The target was an ACT domain-containing protein from Acidihalobacter.

Target sequence: MNHELQIIARPQTGALERILRTLRVRGFEVQRMHADFDTARERFHLGVWLQGERAPDVLERQLLRLAEVETVLAVHASTRSAAV

Starting minibinder sequence: MSRNGGYRLRYVIDMPSSGKISEEGKNVFVRLFNIALEGYLRAKRGEEVDPEEVFEEMVEEALKNKELFEKIEPSKIETEDEVVYEIEMVYRN

The two are predicted to dock like this:
């Protein structure tokens, strides 16, 4: 099963490491990672394409517990695939 | 240009098949982020930071790990409002 998450977070020391650790602990494999560091808005955008047997709803809730994470969006994989 | 429009640092690691990005690949992704982050934090503290030098450091870090990637392509896009620095990486396998 493939899932795409878009994560918007504040750029702080340790932020990305905590996000990636959460993915690993929940057993998702990463097929693609995209980062966009927007200095004017003081945010980074992280796109992760995940493979796993479980639905990502628990992962999304855990990511939102991180103090630096502002937004987690699940993107429809079939729609995304057609657009790319 | 010393405007507050800022700059953008983008990079992607893509696995072109059904494989996965290894822990080594994820560590590279993290090191690239931390280079960008340190430049941002230094600028916020009032230190003089050249975004092009930050980007060059990111490219050098990516190239140190070229055995992980079949493609590493840096680029720079200048517009009236911002400069976008980008590294496209395709993971080997």
């Amino acid at each position: 099963m493939n899932h795409e998450l878009q994560i918007i977070a504040r750029p702080q020391t340790g932020a990305l490491e905590r996000i990636l650790r959460t993915l690993r602990v929940r057993g998702f494999e990463v097929q693609r990672m995209h980062a966009d560091f927007d200095t004017a808005r003081e945010r980074f955008h992280l796109g992760v394409w995940l493979q796993g047997e479980r639905a990502p709803d628990v992962l999304e809730r855990q990511l939102l517990r991180l103090a630096e994470v502002e937004t987690v969006l699940a993107v429809h994989a079939s729609t995304r695939s057609a657009a790319v | 240009m010393s405007r507050n429009g800022g700059y953008r640092l983008r990079y992607v690691i893509d696995m072109p098949s059904s494989g996965k990005i290894s822990e080594e690949g994820k560590n590279v992704f993290v090191r690239l982020f931390n280079i960008a982050l340190e430049g941002y934090l230094r600028a916020k503290r009032g230190e003089e930071v050249d975004p092009e030098e930050v980007f060059e450091e990111m490219v050098e870090e990516a190239l140190k790990n070229k055995e992980l990637f079949e493609k590493i392509e840096p680029s720079k896009i200048e517009t009236e409002d911002e400069v976008v620095y980008e590294i496209e990486m395709v993971y080997r396998n």

Every structure and outcome here was predicted by computation, and none was measured.

## Design 1: Lys20 to Phe, Glu23 to Asp

Binder Lys20, in a loop, rested against target Glu29, while Glu23, in the first helix, only grazed target Arg24. With Phe and Asp in their places, the design scored above the start and became the best so far. Phe20 reached target Gln31 and Gln51 as well as Glu29, and Asp23 formed a salt bridge with Arg24. The shorter acid may have positioned its charge better, though neither substitution was tested alone.

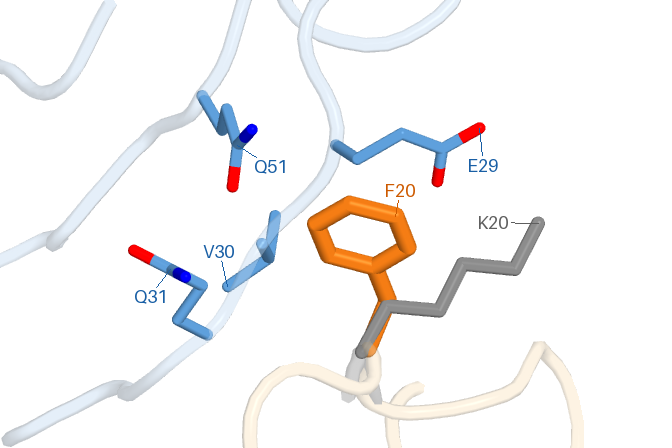
Binder Lys20 to Phe near target Glu29, Gln31 and Gln51, with the old side chain gray, the new one orange and target residues blue. In every panel, a dashed line is a polar contact in that particular model; the text goes by what most predictions agree on, which may be fewer bonds.

## Design 2: Asp23 to Glu, Lys26 to Met

In the binder's helix, Asp23 paired with target Arg24 and Lys26 lay against target Val30 and Met33. Changing both gave a design that scored below the best so far. Met26 added target Leu20 to those contacts, but Glu23 lost the salt bridge and binder Ile21 came off target Met33. These losses probably outweighed the extra nonpolar contact.

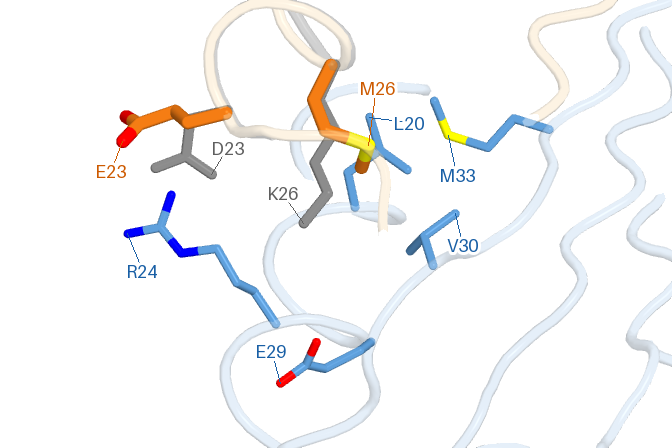
Binder Lys26 to Met and Asp23 to Glu, with target Leu20, Arg24, Val30 and Met33.

## Design 3: Met15 to Ala, Phe20 to Val

Met15, on the binder's first strand, met target Gln31 through packing and a backbone hydrogen bond, and Phe20 covered target Glu29, Gln31 and Gln51. The trimmed design scored about level with the best so far and was not kept. Ala15 retained the backbone bond, Val20 hardly reached the target, and binder Ile21 gained packing against target Val30. Neither large side chain seemed essential.

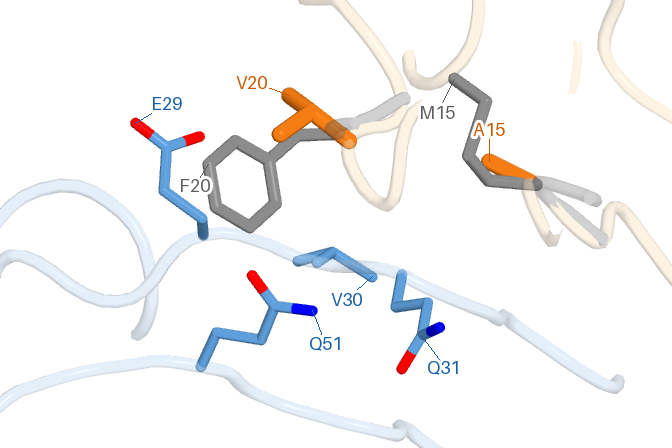
Binder Phe20 to Val and Met15 to Ala, with target Glu29, Val30, Gln31 and Gln51.

## Design 4: Phe20 to Gly, Ala36 to Phe

This pair removed the binder's ring beside target Glu29, Gln31 and Gln51 and added one in the helix, where Ala36 touched target Phe37. It scored roughly the same as the best design so far, which stayed in place. Gly20 made only glancing contact, while Phe36 reached target Phe37 and Thr39, and binder Asp14 gained a salt bridge with target Arg32. Binder Leu37 and Tyr40 each lost some packing, so gains and losses may have cancelled.

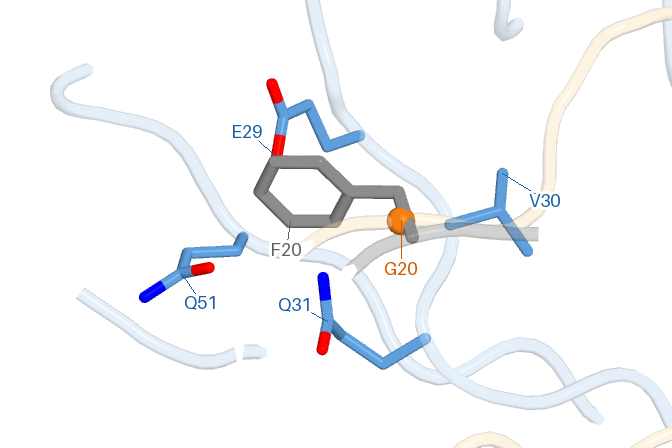
Binder Phe20 to Gly beside target Glu29, Val30, Gln31 and Gln51.

## Design 5: Phe20 to Gly, Val30 to Ile

The same loop substitution came with a change at binder Val30, a helix residue against target Leu16 and Glu17. The result scored below the best design so far. Ile30 additionally touched target Leu20, and Gly20 again did little. The contacts offered no clear explanation, although a flexible glycine or a crowded isoleucine could have contributed.

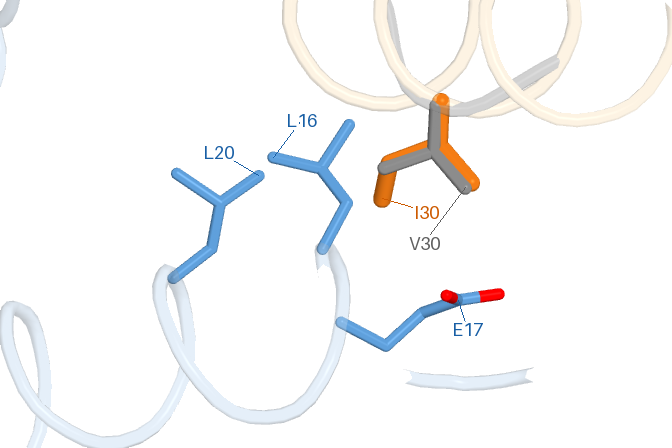
Binder Val30 to Ile beside target Leu16, Glu17 and Leu20.

## Design 6: Arg10 to Pro, Ala36 to Phe

Arg10, on the binder's strand, formed a salt bridge with target Asp36, and binder Ala36 sat against target Phe37. Substituting both left the design about even with the best so far, and neither change was retained. The binder shifted: Pro10 touched target Ala40, Phe36 lay on target Phe37, and binder Tyr11 hydrogen-bonded to target Thr39. Proline has neither a charge nor a backbone NH, but the new strand pairing may have compensated.

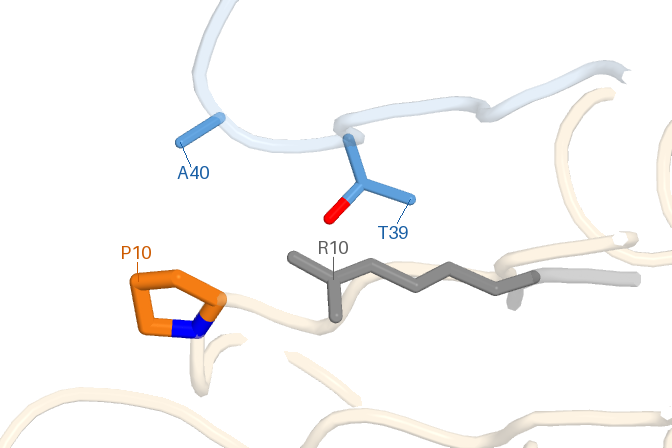
Binder Arg10 to Pro near target Thr39 and Ala40, with the old binder overlaid on the new pose.

## Design 7: Ile21 to Asn, Lys26 to Tyr

Ile21, in the binder's loop, made a backbone hydrogen bond with target Val30 and nestled against target Gln31, Arg32 and Met33. Binder Lys26 also touched that valine and methionine. This design scored below the best so far. Asn21 lost the bond and the packing, merely brushing target Arg24, and Tyr26 lay against target Leu20 and Arg24. The loop had probably lost a nonpolar anchor, though the tyrosine may also have mattered.

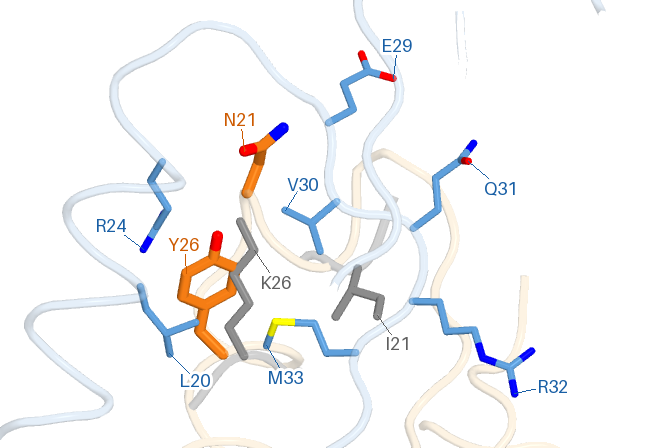
Binder Lys26 to Tyr and Ile21 to Asn, with target Leu20, Arg24 and Glu29 through Met33.

## Design 8: Phe20 to Pro, Leu41 to Asn

Binder Phe20 lay across target Glu29, Gln31 and Gln51, while Leu41, in the helix, scarcely reached target Thr13. The new pair scored above the best design so far and was carried forward along with Asp23.

Pro20 touched only Glu29, and Asn41 remained marginal. The larger difference was along the binder's strand, whose pairing had slid by two residues from the start: Leu9 now bonded to target Thr39, Tyr11 to target Phe37 and Ile13 to target Ala35. Binder Arg10 also took over from Arg8 in packing against target Asp38. Proline may have stiffened the loop in a way that suited this alignment, but its effect could not be separated from that of Asn41.

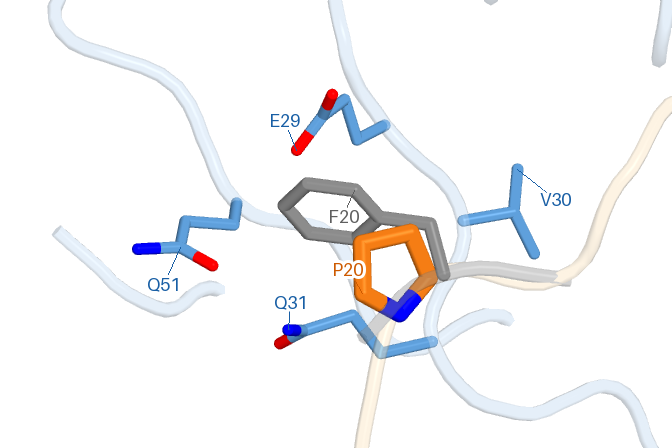
Binder Phe20 to Pro beside target Glu29, Val30, Gln31 and Gln51.

## Design 9: Ile13 to Met, Ile21 to Lys

Binder Ile13 paired with the backbone of target Ala35, and Ile21 held the loop against target Val30 through Met33. Replacing them produced a design that scored far below the best so far. Lys21 found no lasting contact, and the binder moved, with Met13 bonding to target Met33 as in the earlier alignment. As with asparagine, a polar residue seemed a poor replacement for Ile21, although neither was tried alone.

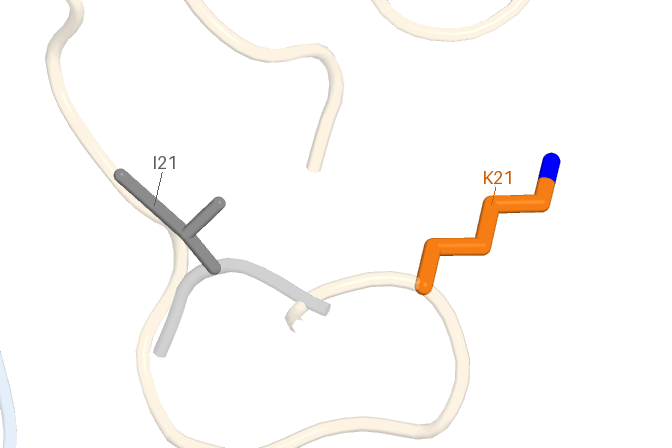
Binder Ile21 to Lys, with the old binder overlaid on the new pose and no target residue near enough to draw.

## Design 10: Tyr11 to Gln, Ile13 to Val

Binder Tyr11 bonded to the backbone of target Phe37 and leaned on both it and Thr39, while binder Ile13 paired with target Ala35. The design scored below the best so far. The strand slipped back, pairing Gln11 with target Ala35 and Val13 with target Met33. Backbone bonds can form in several alignments, so the original side chains may have helped select one.

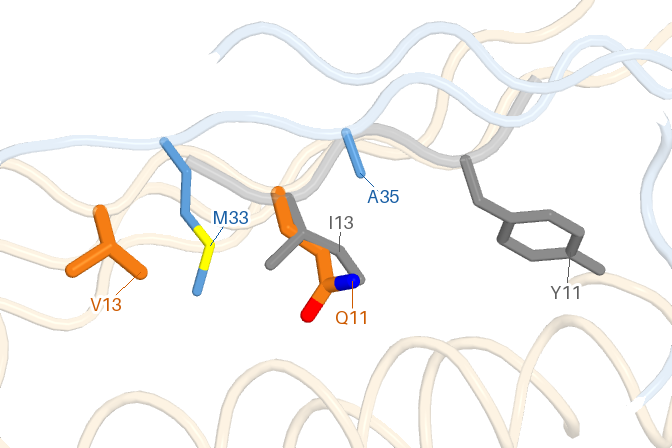
Binder Tyr11 to Gln and Ile13 to Val near target Met33 and Ala35, with the old binder overlaid on the new pose.

## Design 11: Gly19 to Arg, Pro20 to Ala

In the binder's loop, Gly19 skimmed target Val30 and Gln31, and Pro20 touched target Glu29. This combination scored below the best design so far. Local contacts changed little, with Arg19 near Gln31 and Ala20 still on Glu29, yet binder Tyr7 replaced Leu9 as the partner of target Thr39. The unusual backbone preferences of glycine and proline may have mattered more than their contacts.

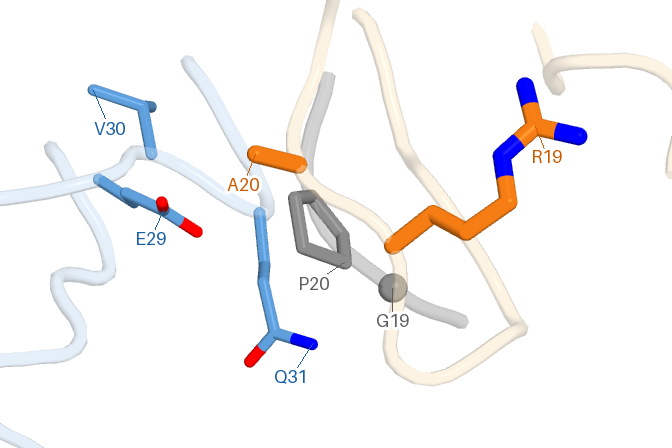
Binder Pro20 to Ala and Gly19 to Arg, with target Glu29, Val30 and Gln31.

## Design 12: Tyr7 to Leu, Leu9 to Arg

Binder Tyr7 had no stable target contact, and Leu9 hydrogen-bonded to target Thr39 through its backbone. With both changed, the design scored on a par with the best so far and was set aside. Leu7 stayed clear of the target and Arg9 kept the bonds, although binder Tyr11 lost its packing on target Phe37. The tolerance probably arose because neither original side chain contributed much to the interface.

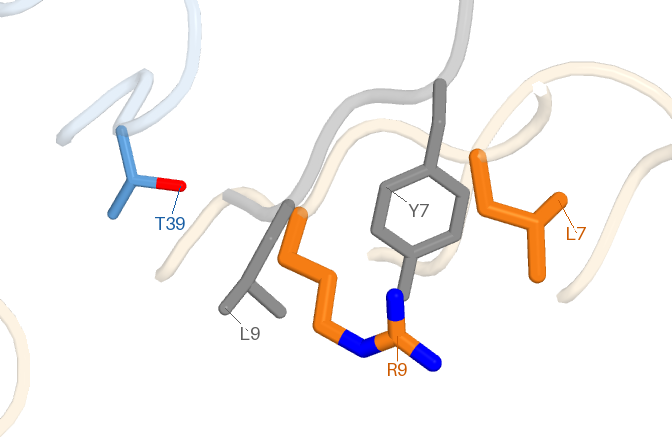
Binder Leu9 to Arg and Tyr7 to Leu, with target Thr39.

## Design 13: Val12 to Gly, Asp14 to Thr

On the binder's strand, Val12 touched target His34 and Asp36, while Asp14 touched the same histidine and formed a salt bridge with target Arg32. The design scored neither clearly above nor below the best so far, which was retained. Gly12 gave up the packing and Thr14 the salt bridge, but Thr14 and the backbone of binder Ile13 both hydrogen-bonded to His34. These bonds plausibly made up the difference.

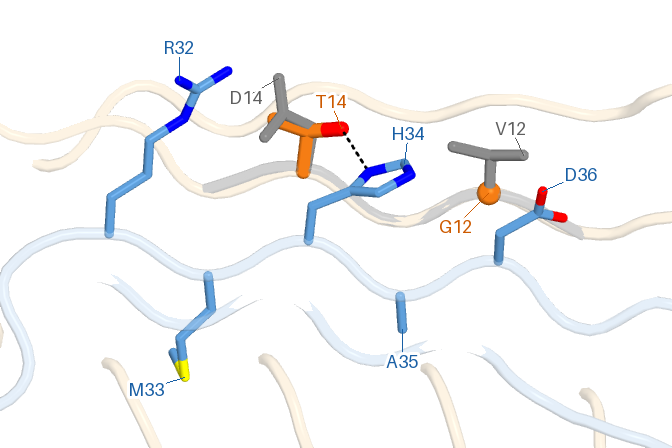
Binder Asp14 to Thr and Val12 to Gly along target Arg32 through Asp36.

## Design 14: Phe29 to Lys, Val30 to Met

From the binder's helix, Phe29 reached into a patch formed by target Leu16, Met33, His34, Ala35 and Leu46, and neighboring Val30 touched target Leu16 and Glu17. This design scored far below the best so far. Met30 kept the valine's partners, but Lys29 held only Met33 and His34. Putting a charge in place of a ring on this largely hydrophobic surface was the likelier cause.

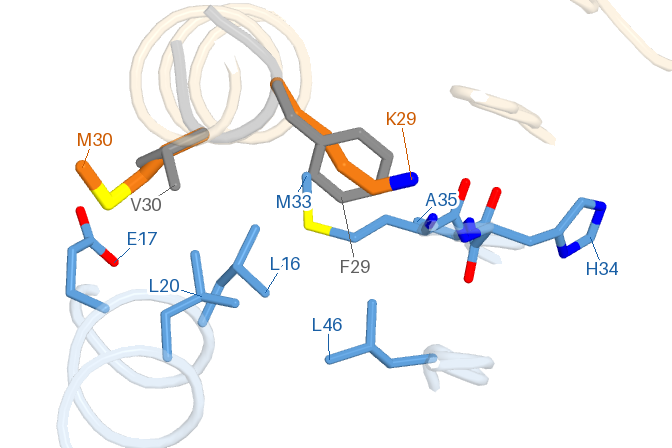
Binder Phe29 to Lys and Val30 to Met, with target Leu16, Glu17, Met33, His34 and Leu46.

## Design 15: Ile13 to Leu, Phe33 to Glu

Binder Ile13 paired with target Ala35, and Phe33, in the helix, sat among target Leu16, Phe37 and Phe44. Once substituted, the design scored far below the best so far. Glu33 lost Phe37 and left a carboxylate against Leu16 and Phe44, where shedding water was probably costly. Leu13 paired with target Met33, so the return to the earlier strand alignment may have added to the loss.

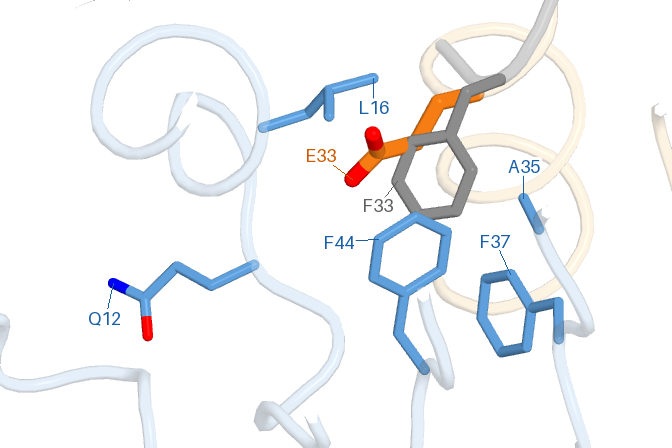
Binder Phe33 to Glu among target Leu16, Phe37 and Phe44.

## Design 16: Ser17 to Asn, Phe29 to Glu

Ser17, in the binder's loop, lightly touched target Gln31, and Phe29 occupied the patch around target Leu16, Met33 and Leu46. The design scored below the best so far. Asn17 remained peripheral, Glu29 of the binder kept only Met33, and binder Tyr11, Pro20 and Lys26 each lost packing. Together with the lysine result, this suggested that the patch suited neither charge.

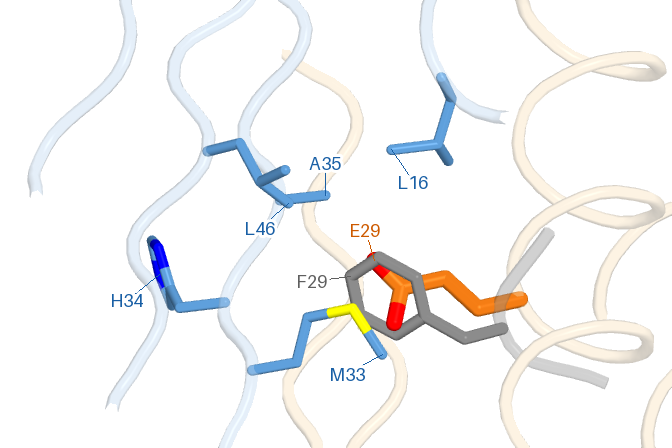
Binder Phe29 to Glu beside target Leu16, Met33, His34, Ala35 and Leu46.

## The final design and what the predictions favored

Design 8 was the best overall and scored far above the start, with a confidently predicted interface. It carried Lys20 to Pro, Glu23 to Asp and Leu41 to Asn.

Final sequence: MSRNGGYRLRYVIDMPSSGPISDEGKNVFVRLFNIALEGYNRAKRGEEVDPEEVFEEMVEEALKNKELFEKIEPSKIETEDEVVYEIEMVYRN

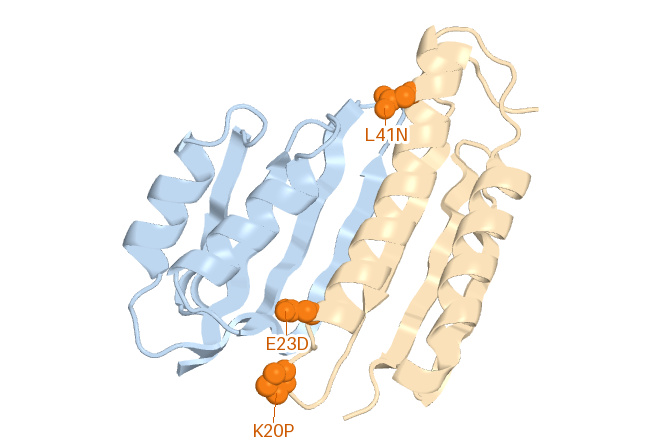
The final complex, with the target pale blue, the binder pale orange and side chains that differ from the start as orange spheres.

The predictions favored a binder that paired a strand with target Met33 through Thr39 and laid a helix over the adjacent hydrophobic surface. On the helix, they favored aromatic Phe29 and Phe33, supported by nonpolar Val30 and Leu37, with Asn34 bonding to target Glu17 and Tyr40 and Lys44 engaging target Glu42. The binder's strand did best with aromatic Tyr11 opposite target Phe37 and Ile13 opposite target Ala35, and its loop with Gly19, Pro20 and a hydrophobic anchor at Ile21, followed in the helix by Asp23 and Lys26.

Binder positions 7, 9, 12 and 14 appeared more forgiving. Since substitutions came in pairs, these individual preferences remained inferences. The clearest things to avoid were charges at binder positions 29 and 33 and polar replacements for Ile21.